Designing a minibinder for Tight adherence protein D

The starting design is a helical, 93-residue minibinder that rests mainly its third and fourth helices against Tight adherence protein D from Pasteurellaceae.

Target sequence: MYIRNQIQAGAYNEAYLAATDLIFQSPRSSEAYNLRAISLAQLGKLAAAEKDLNKSRELFIHDTIAINNLAMLSILNNDYRNAANLLLPQYLNGSKDSRLIHNLVFALVKAGDTEYALDIIRKEHLNSSPEDLVNALQKTEKSPKVGR

Starting binder: DRLRRLLRRLRRYFSRRLFRILRRILRWLEENYPAMARMFIRAFEAARTRSTRNEIFLLALNNYRFLTGRDEDDEELEETVRELEAEMAEEDE

This is the structural model for those sequences.
Amino acid sequence: MYIRNQIQAGAYNEAYLAATDLIFQSPRSSEAYNLRAISLAQLGKLAAAEKDLNKSRELFIHDTIAINNLAMLSILNNDYRNAANLLLPQYLNGSKDSRLIHNLVFALVKAGDTEYALDIIRKEHLNSSPEDLVNALQKTEKSPKVGR
Amino acid sequence: DRLRRLLRRLRRYFSRRLFRILRRILRWLEENYPAMARMFIRAFEAARTRSTRNEIFLLALNNYRFLTGRDEDDEELEETVRELEAEMAEEDE
């Protein structure tokens, strides 16, 4: 289905119906709820759009496997800032997923946000010597002149 | 060889089972993703506490699981994650 194309063409009722069918077939699809929310908003049904938008965010926030894998791709590409940006919203929203929290700490240290990483390590009790962990992770880099 | 020297040192810090798994992971990473392996080798060399060594192990293990597609269906690796997480929780002061 080309639901985005329907929205762009102003076919909002058609997009609403197509997104509703997609939700029926894939009830955990964050994108399907987002597309229905856009369609509902354009139809002037703002309260219903808000409910679907909140559901879309809930589904995205709770898909920790996908977010962790996207963060790992960023880590592989040495884009530690992007990895932290992918993980941080779920942590701030209350995720206690161990893989997510460990990856977030790693990404923050590698991105240079060591004070924030220390705060998380202490709060979540990840390491009895938080400074030792941060120091060890920082040593994965060569001279700062090489890495900037 | 830097990895060989590190592995000799690390053998004393981990159980035989954990060490076998760590050695497999680090050797695989060195062969297939040498920049990442160097990163973890340097982190292990700098670590001064058991908790830090366990954290670095977990990070290496999670990268290995992702890169090999073993992130859900390998019982040995899942058990290793649980064991490392339990050991880190026990170090709470």
């Amino acid at each position: 289905m080309y639901i985005r194309n329907q929205i762009q063409a102003g076919a909002y009722n058609e997009a609403y119906l197509a997104a509703t069918d997609l939700i029926f077939q894939s009830p955990r699809s964050s994108e399907a709820y987002n597309l229905r929310a856009i369609s509902l908003a354009q139809l002037g049904k703002l309260a219903a759009a808000e409910k679907d938008l909140n559901k879309s965010r809930e589904l995205f926030i709770h898909d920790t496997i996908a977010i962790n894998n996207l963060a790992m791709l960023s880590i592989l590409n040495n884009d530690y800032r992007n990895a932290a940006n992918l993980l941080l919203p779920q942590y701030l929203n209350g995720s206690k997923d161990s893989r997510l929290i460990h990856n977030l700490v790693f990404a923050l240290v590698k991105a240079g946000d060591t004070e924030y990483a220390l705060d998380i390590i202490r709060k979540e009790h990840l390491n009895s010597s938080p400074e030792d962990l941060v120091n060890a992770l920082q040593k994965t880099e060569k001279s700062p002149k090489v890495g900037r | 060889d830097r990895l060989r020297r590190l592995l000799r040192r690390l053998r004393r810090y981990f159980s035989r089972r954990l060490f076998r798994i760590l050695r497999r992971i680090l050797r695989w990473l060195e062969e297939n993703y040498p920049a990442m392996a160097r990163m973890f080798i340097r982190a292990f060399e700098a670590a001064r506490t058991r908790s830090t060594r366990n954290e670095i192990f977990l990070l290496a293990l999670n990268n290995y699981r992702f890169l090999t597609g073993r992130d859900e269906d390998d019982e040995e690796l899942e058990e290793t994650v649980r064991e490392l997480e339990a050991e880190m929780a026990e170090e709470d002061e």

All structures and binding effects described here come from a structure prediction model, not from experiments.

Binder helix 4 lies across target M72, H102, F106 and L133, while helix 3 reaches target L76, A136 and T140. The loop between these helices hydrogen-bonds to target D132. Below, residues belong to the binder unless marked as the target's. Each round edits the parent sequence, the best design so far, and only improvements are carried forward.

1. Problem: What follows from A43Q in helix 3 and A47K in the adjoining loop? Solution: The variant is predicted to bind far more weakly. Both alanines only graze the target; Q43 settles against target T140, while K47 finds no lasting partner. Despite new contacts elsewhere, the binder loses its hold on hydrophobic target L76 and F106, which may explain the drop.

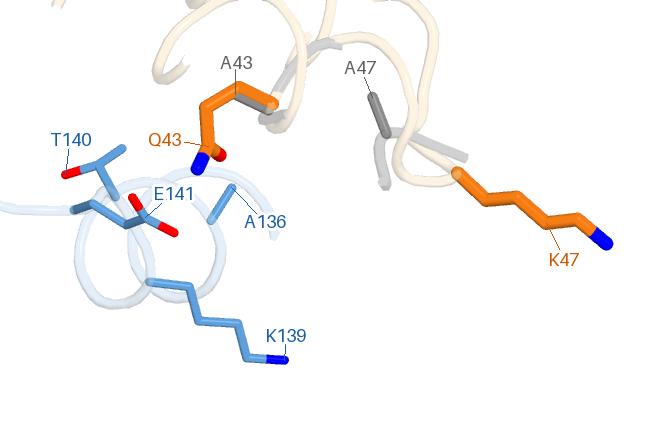
A43Q and A47K near target A136 and T140, with the old binder laid onto the new pose, old side chains gray, new ones orange and target residues blue. Here and below, any dashes link polar atoms that lie close in one sampled model; only those that persist from model to model count as bonds in the text.

2. Problem: How do N62A in helix 4 and E85D in helix 5 fare? Solution: They underperform badly in silico. In the parent sequence, N62 leans on target R99 and E85 hydrogen-bonds to target S98. Shorter side chains may fail to reach, but the variant cannot be placed reliably, so its contacts are unknown.

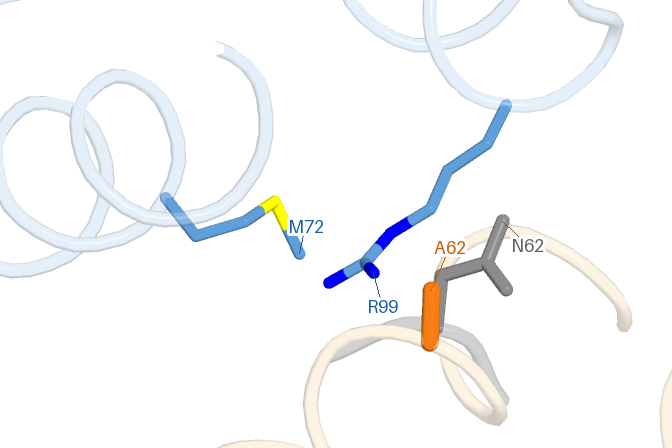
N62A near target M72 and R99, with the variant laid onto the earlier pose.

3. Problem: What about R42Q in helix 3 with T52I in helix 4? Solution: Binding is far less likely, by the model. R42 originally touches target T140, and T52 hydrogen-bonds to target N127 and D132. Isoleucine lacks threonine's hydroxyl, a possible cause, though the new binding arrangement is too uncertain to interpret.

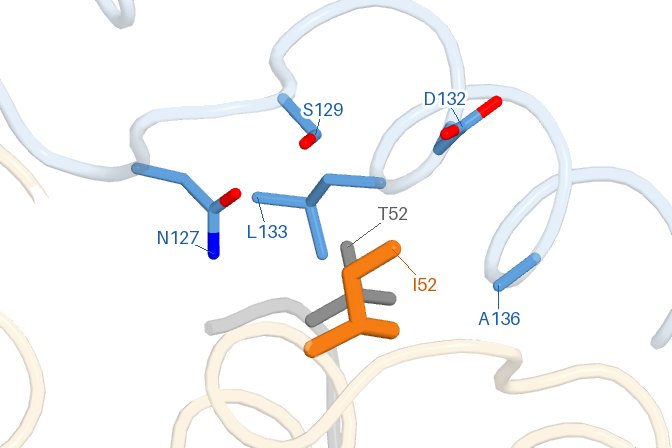
T52I beside target N127, D132 and L133.

4. Problem: What do A43M in helix 3 and L67M in helix 4 do? Solution: The pair outperforms the parent sequence in silico and is kept. Where alanine hardly reached, M43 nestles against target F106, A136 and L137, a nonpolar patch that plausibly suits methionine better than polar glutamine. M67 retains leucine's contact with target L76 and adds a backbone hydrogen bond to target Q42. Either edit could supply the gain.

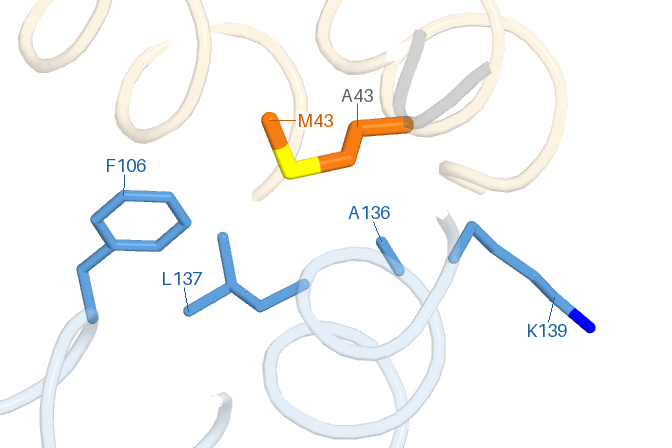
A43M near target F106, A136 and L137, with the old binder laid onto the new pose.

5. Problem: How does R38S in helix 3 combine with N63K in helix 4? Solution: The result is inferior by the score. S38 trades arginine's salt bridge with target E141 for a hydrogen bond to its backbone. K63 stays against target M72, bonds to its backbone and reaches target L76. Placing a charge beside these hydrophobic residues may be costly.

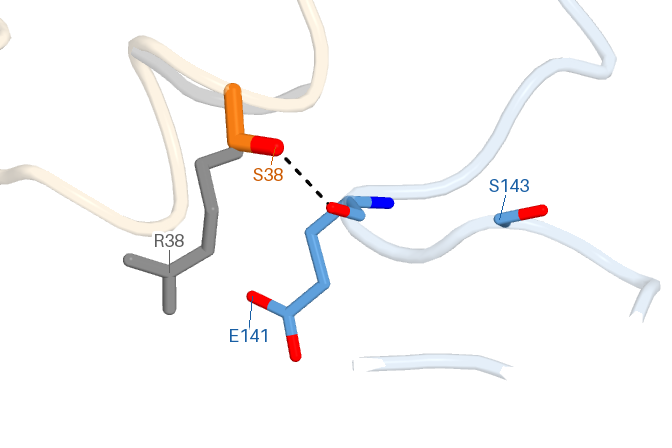
R38S beside target E141 and S143.

6. Problem: What comes of the loop edits Y33R and A47K? Solution: The predicted effect is strongly negative. R33 keeps tyrosine's hydrogen bond to target Q42 but leaves target L76 for target V146. K47 again lacks a stable partner, and M43 and A46 lose target A136. A47K, shared with round 1, is a suspect but has not been tested alone.

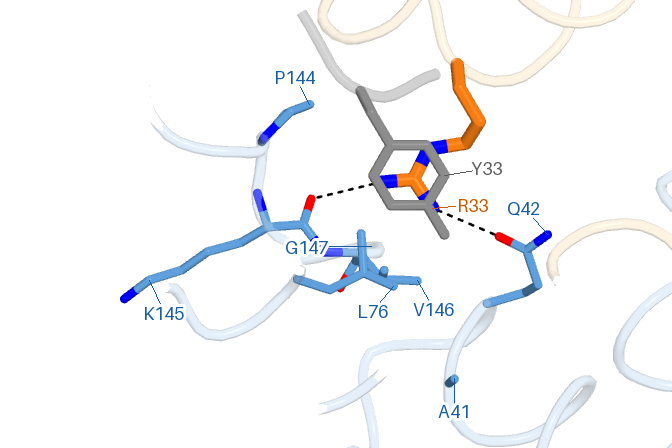
Y33R with target Q42, L76 and V146.

7. Problem: How do F66L in helix 4 and E91S in the tail perform? Solution: The variant is far inferior by the score. L66 meets target I38, N69 and M72 as phenylalanine did, and S91 gives up only a glancing contact with target S128. Leucine may cover the patch less fully, but the contacts do not explain so large a drop.

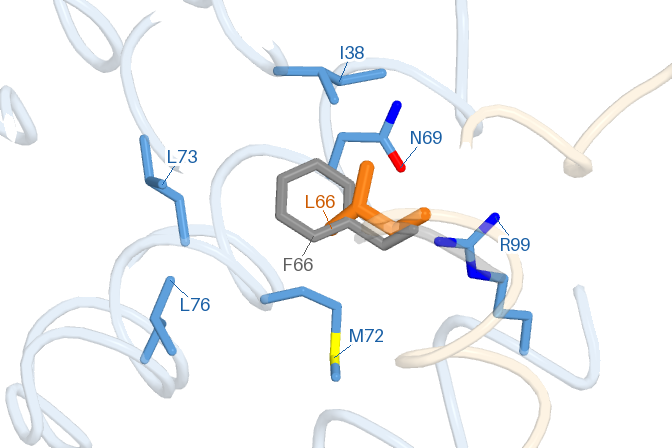
F66L with target I38, N69 and M72.

8. Problem: What happens when Y33F alone removes a hydroxyl from the loop? Solution: Binding is predicted to weaken. The ring still rests against target Q42 and L76, but its hydrogen bond to that glutamine disappears. Some polarity on this ring may be useful.

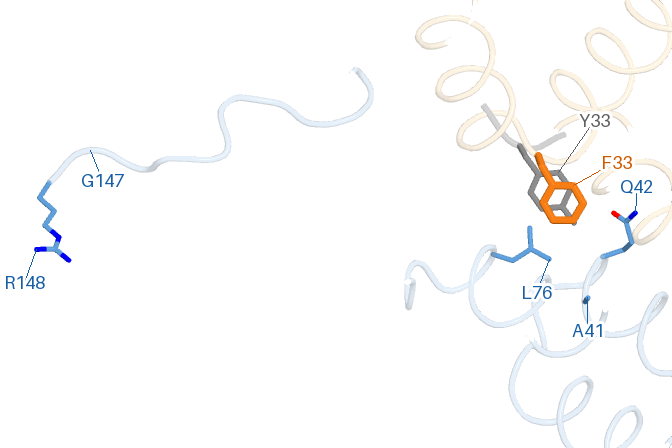
Y33F beside target Q42 and L76.

9. Problem: What is the effect of E85F in helix 5 and E91I in the tail? Solution: This design underperforms in silico. F85 touches target S98 but cannot hydrogen-bond to it as glutamate did, and position 91 still only brushes target S128. Together with round 2, this suggests that glutamate's reach and polarity both matter at position 85.

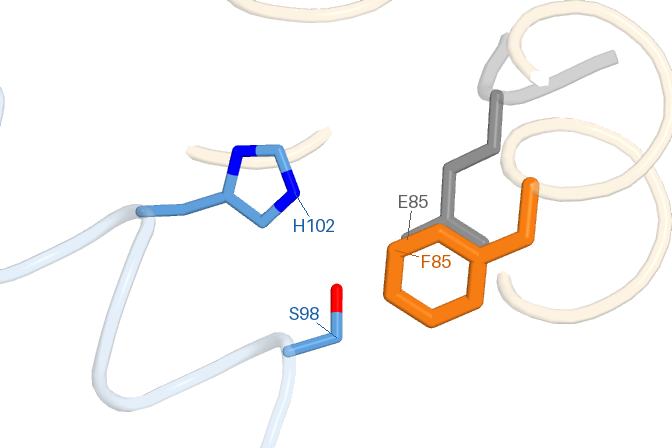
E85F near target S98 and H102.

10. Problem: How does helix 4 respond to S51Q and E55F? Solution: The variant is predicted to bind more tightly and becomes the parent sequence. F55 gives up a hydrogen bond to target H102 but stays against target H102 and L133 and adds target V105 and L137, largely nonpolar surroundings that probably favor a ring over a charge. Q51 shifts hydrogen bonding from target N127 to target S128. The two contributions cannot be separated.

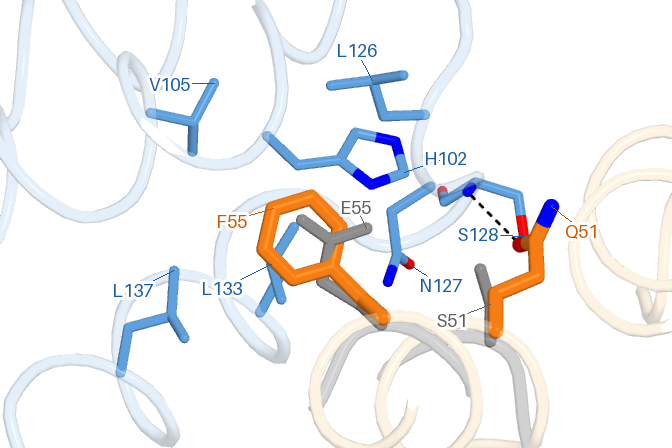
E55F and S51Q among target H102, V105, N127, S128, L133 and L137.

11. Problem: What does R38H do in helix 3? Solution: The predicted effect is neutral, so R38 stays. Histidine loses the salt bridge to target E141 and makes no persistent contact. The bridge thus seems dispensable, which points toward N63K as the trouble in round 5.

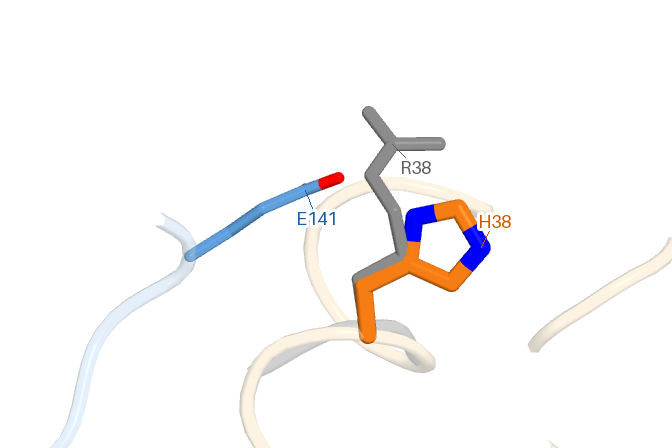
R38H near target E141, with the old binder laid onto the new pose.

12. Problem: What results from Q51Y in helix 4 and M88F in helix 5? Solution: The design is less likely to bind, by the model. Y51 lies against target N127 and S128 without glutamine's hydrogen bonds, while position 88 moves from target H102 to target L126. Either change could be responsible.

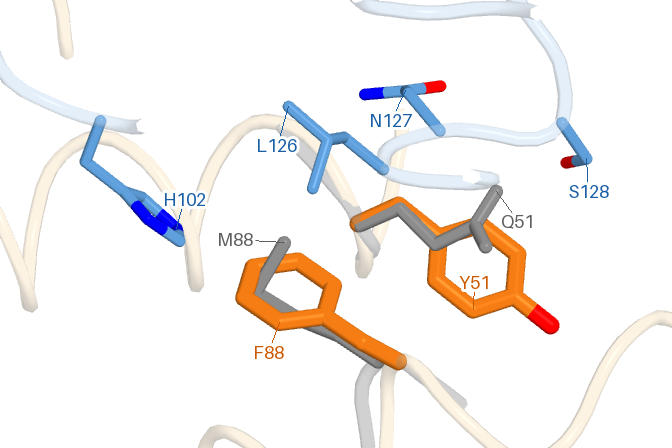
Q51Y and M88F near target H102, L126, N127 and S128, with the old binder laid onto the new pose.

13. Problem: How does L59I in helix 4 fare? Solution: It is superior by the score and is carried forward. Both isomers touch target H102 and F106, so the contacts leave the gain unexplained. Branching nearer the backbone may simply fit these rings better.

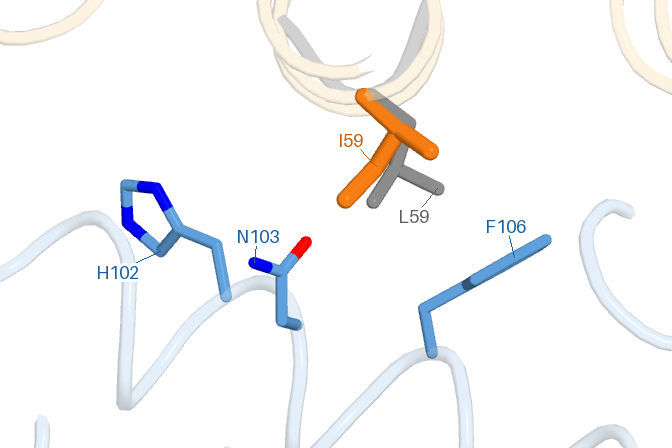
L59I near target H102 and F106, with the old binder laid onto the new pose.

14. Problem: What follows from R42L in helix 3? Solution: It roughly ties in silico and is not kept. Arginine hydrogen-bonds to the backbone of target E141 and K142, whereas leucine rests against target T140 and E141. Those bonds appear replaceable, hinting that T52I mattered more in round 3.

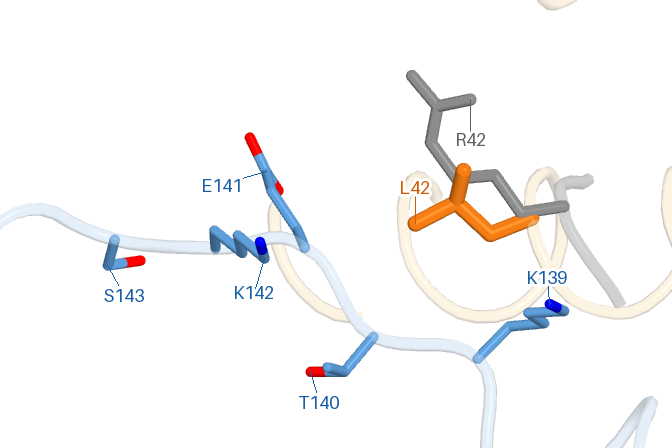
R42L alongside target K139 through S143.

15. Problem: What about the loop edit R48N? Solution: Predicted binding is about unchanged, and R48 remains. Both residues hydrogen-bond through their backbone to target D132, and asparagine also bonds through its side chain. The shared backbone interaction may be what counts.

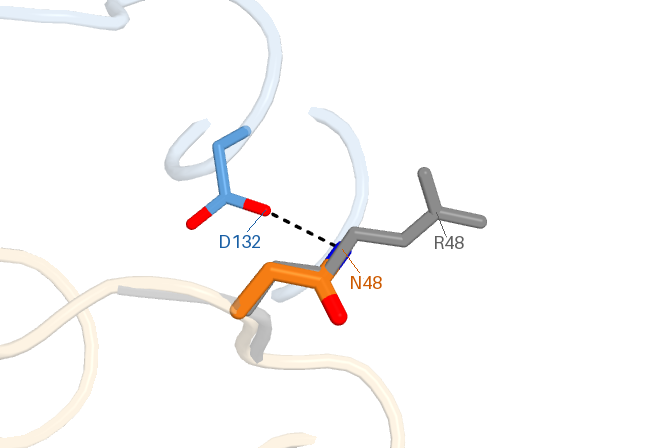
R48N beside target D132.

16. Problem: How do T52V and N62V in helix 4 perform? Solution: They are predicted to weaken binding greatly. V62 preserves the contact with target R99. V52 resembles threonine in shape but cannot make its hydrogen bonds to target N127 and D132, and the backbones of R48 and T49 release that aspartate too. The hydroxyl may organize this whole network.

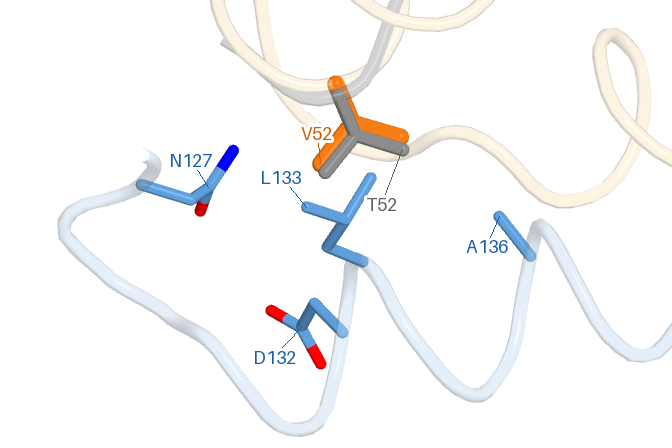
T52V with target N127, D132 and L133.

17. Problem: What do A46S in helix 3 and T52A in helix 4 bring? Solution: The variant underperforms by a wide margin in silico. S46 keeps target K139 but loses target A136, and A52 only skims target N127 and L133. Bonds from position 52 and the loop backbone to target D132 vanish again, supporting the hydroxyl's importance without isolating it.

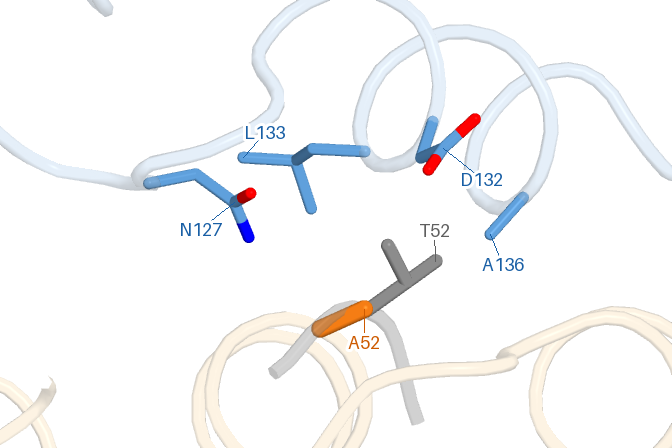
T52A with target N127, D132, L133 and A136.

18. Problem: What is the effect of Y33H in the loop and E91D in the tail? Solution: They are about level by the score and are not adopted. H33 only grazes target Q42 and L76, and position 91 remains marginal to target S128. Tyrosine's hydrogen bond goes without an evident penalty, so its loss alone may not explain round 8.

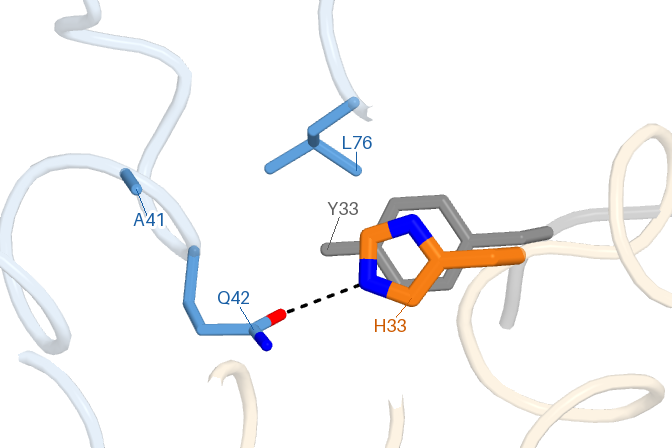
Y33H near target A41, Q42 and L76.

The best design carries A43M, S51Q, E55F, L59I and L67M. Its interface is modelled with confidence, and it is predicted to bind far more tightly than the start.

Final binder: DRLRRLLRRLRRYFSRRLFRILRRILRWLEENYPAMARMFIRMFEAARTRQTRNFIFLIALNNYRFMTGRDEDDEELEETVRELEAEMAEEDE

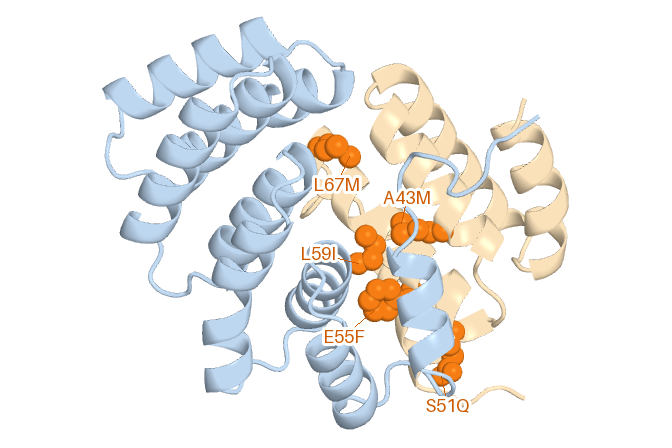
The final complex, with the target pale blue, the binder pale orange and side chains that differ from the start as orange spheres.

The predictions favor a hydrophobic center, with M43, F55 and I59 covering the surface around target H102, F106, L133 and L137, although only isoleucine's benefit is shown in isolation. Aromatic F66 appears preferred near target M72, as does a polar ring at position 33. Around this center, they favor hydrogen-bonding groups: T52 and the neighboring loop backbone at target D132, Q51 at target S128, and E85 at target S98. Positions 38, 42 and 48 tolerate at least some replacements for arginine. The changes to avoid, inferred from paired edits, are removing the hydroxyl at 52, placing lysine at 47 or 63, shrinking F66, and making E85 shorter or nonpolar.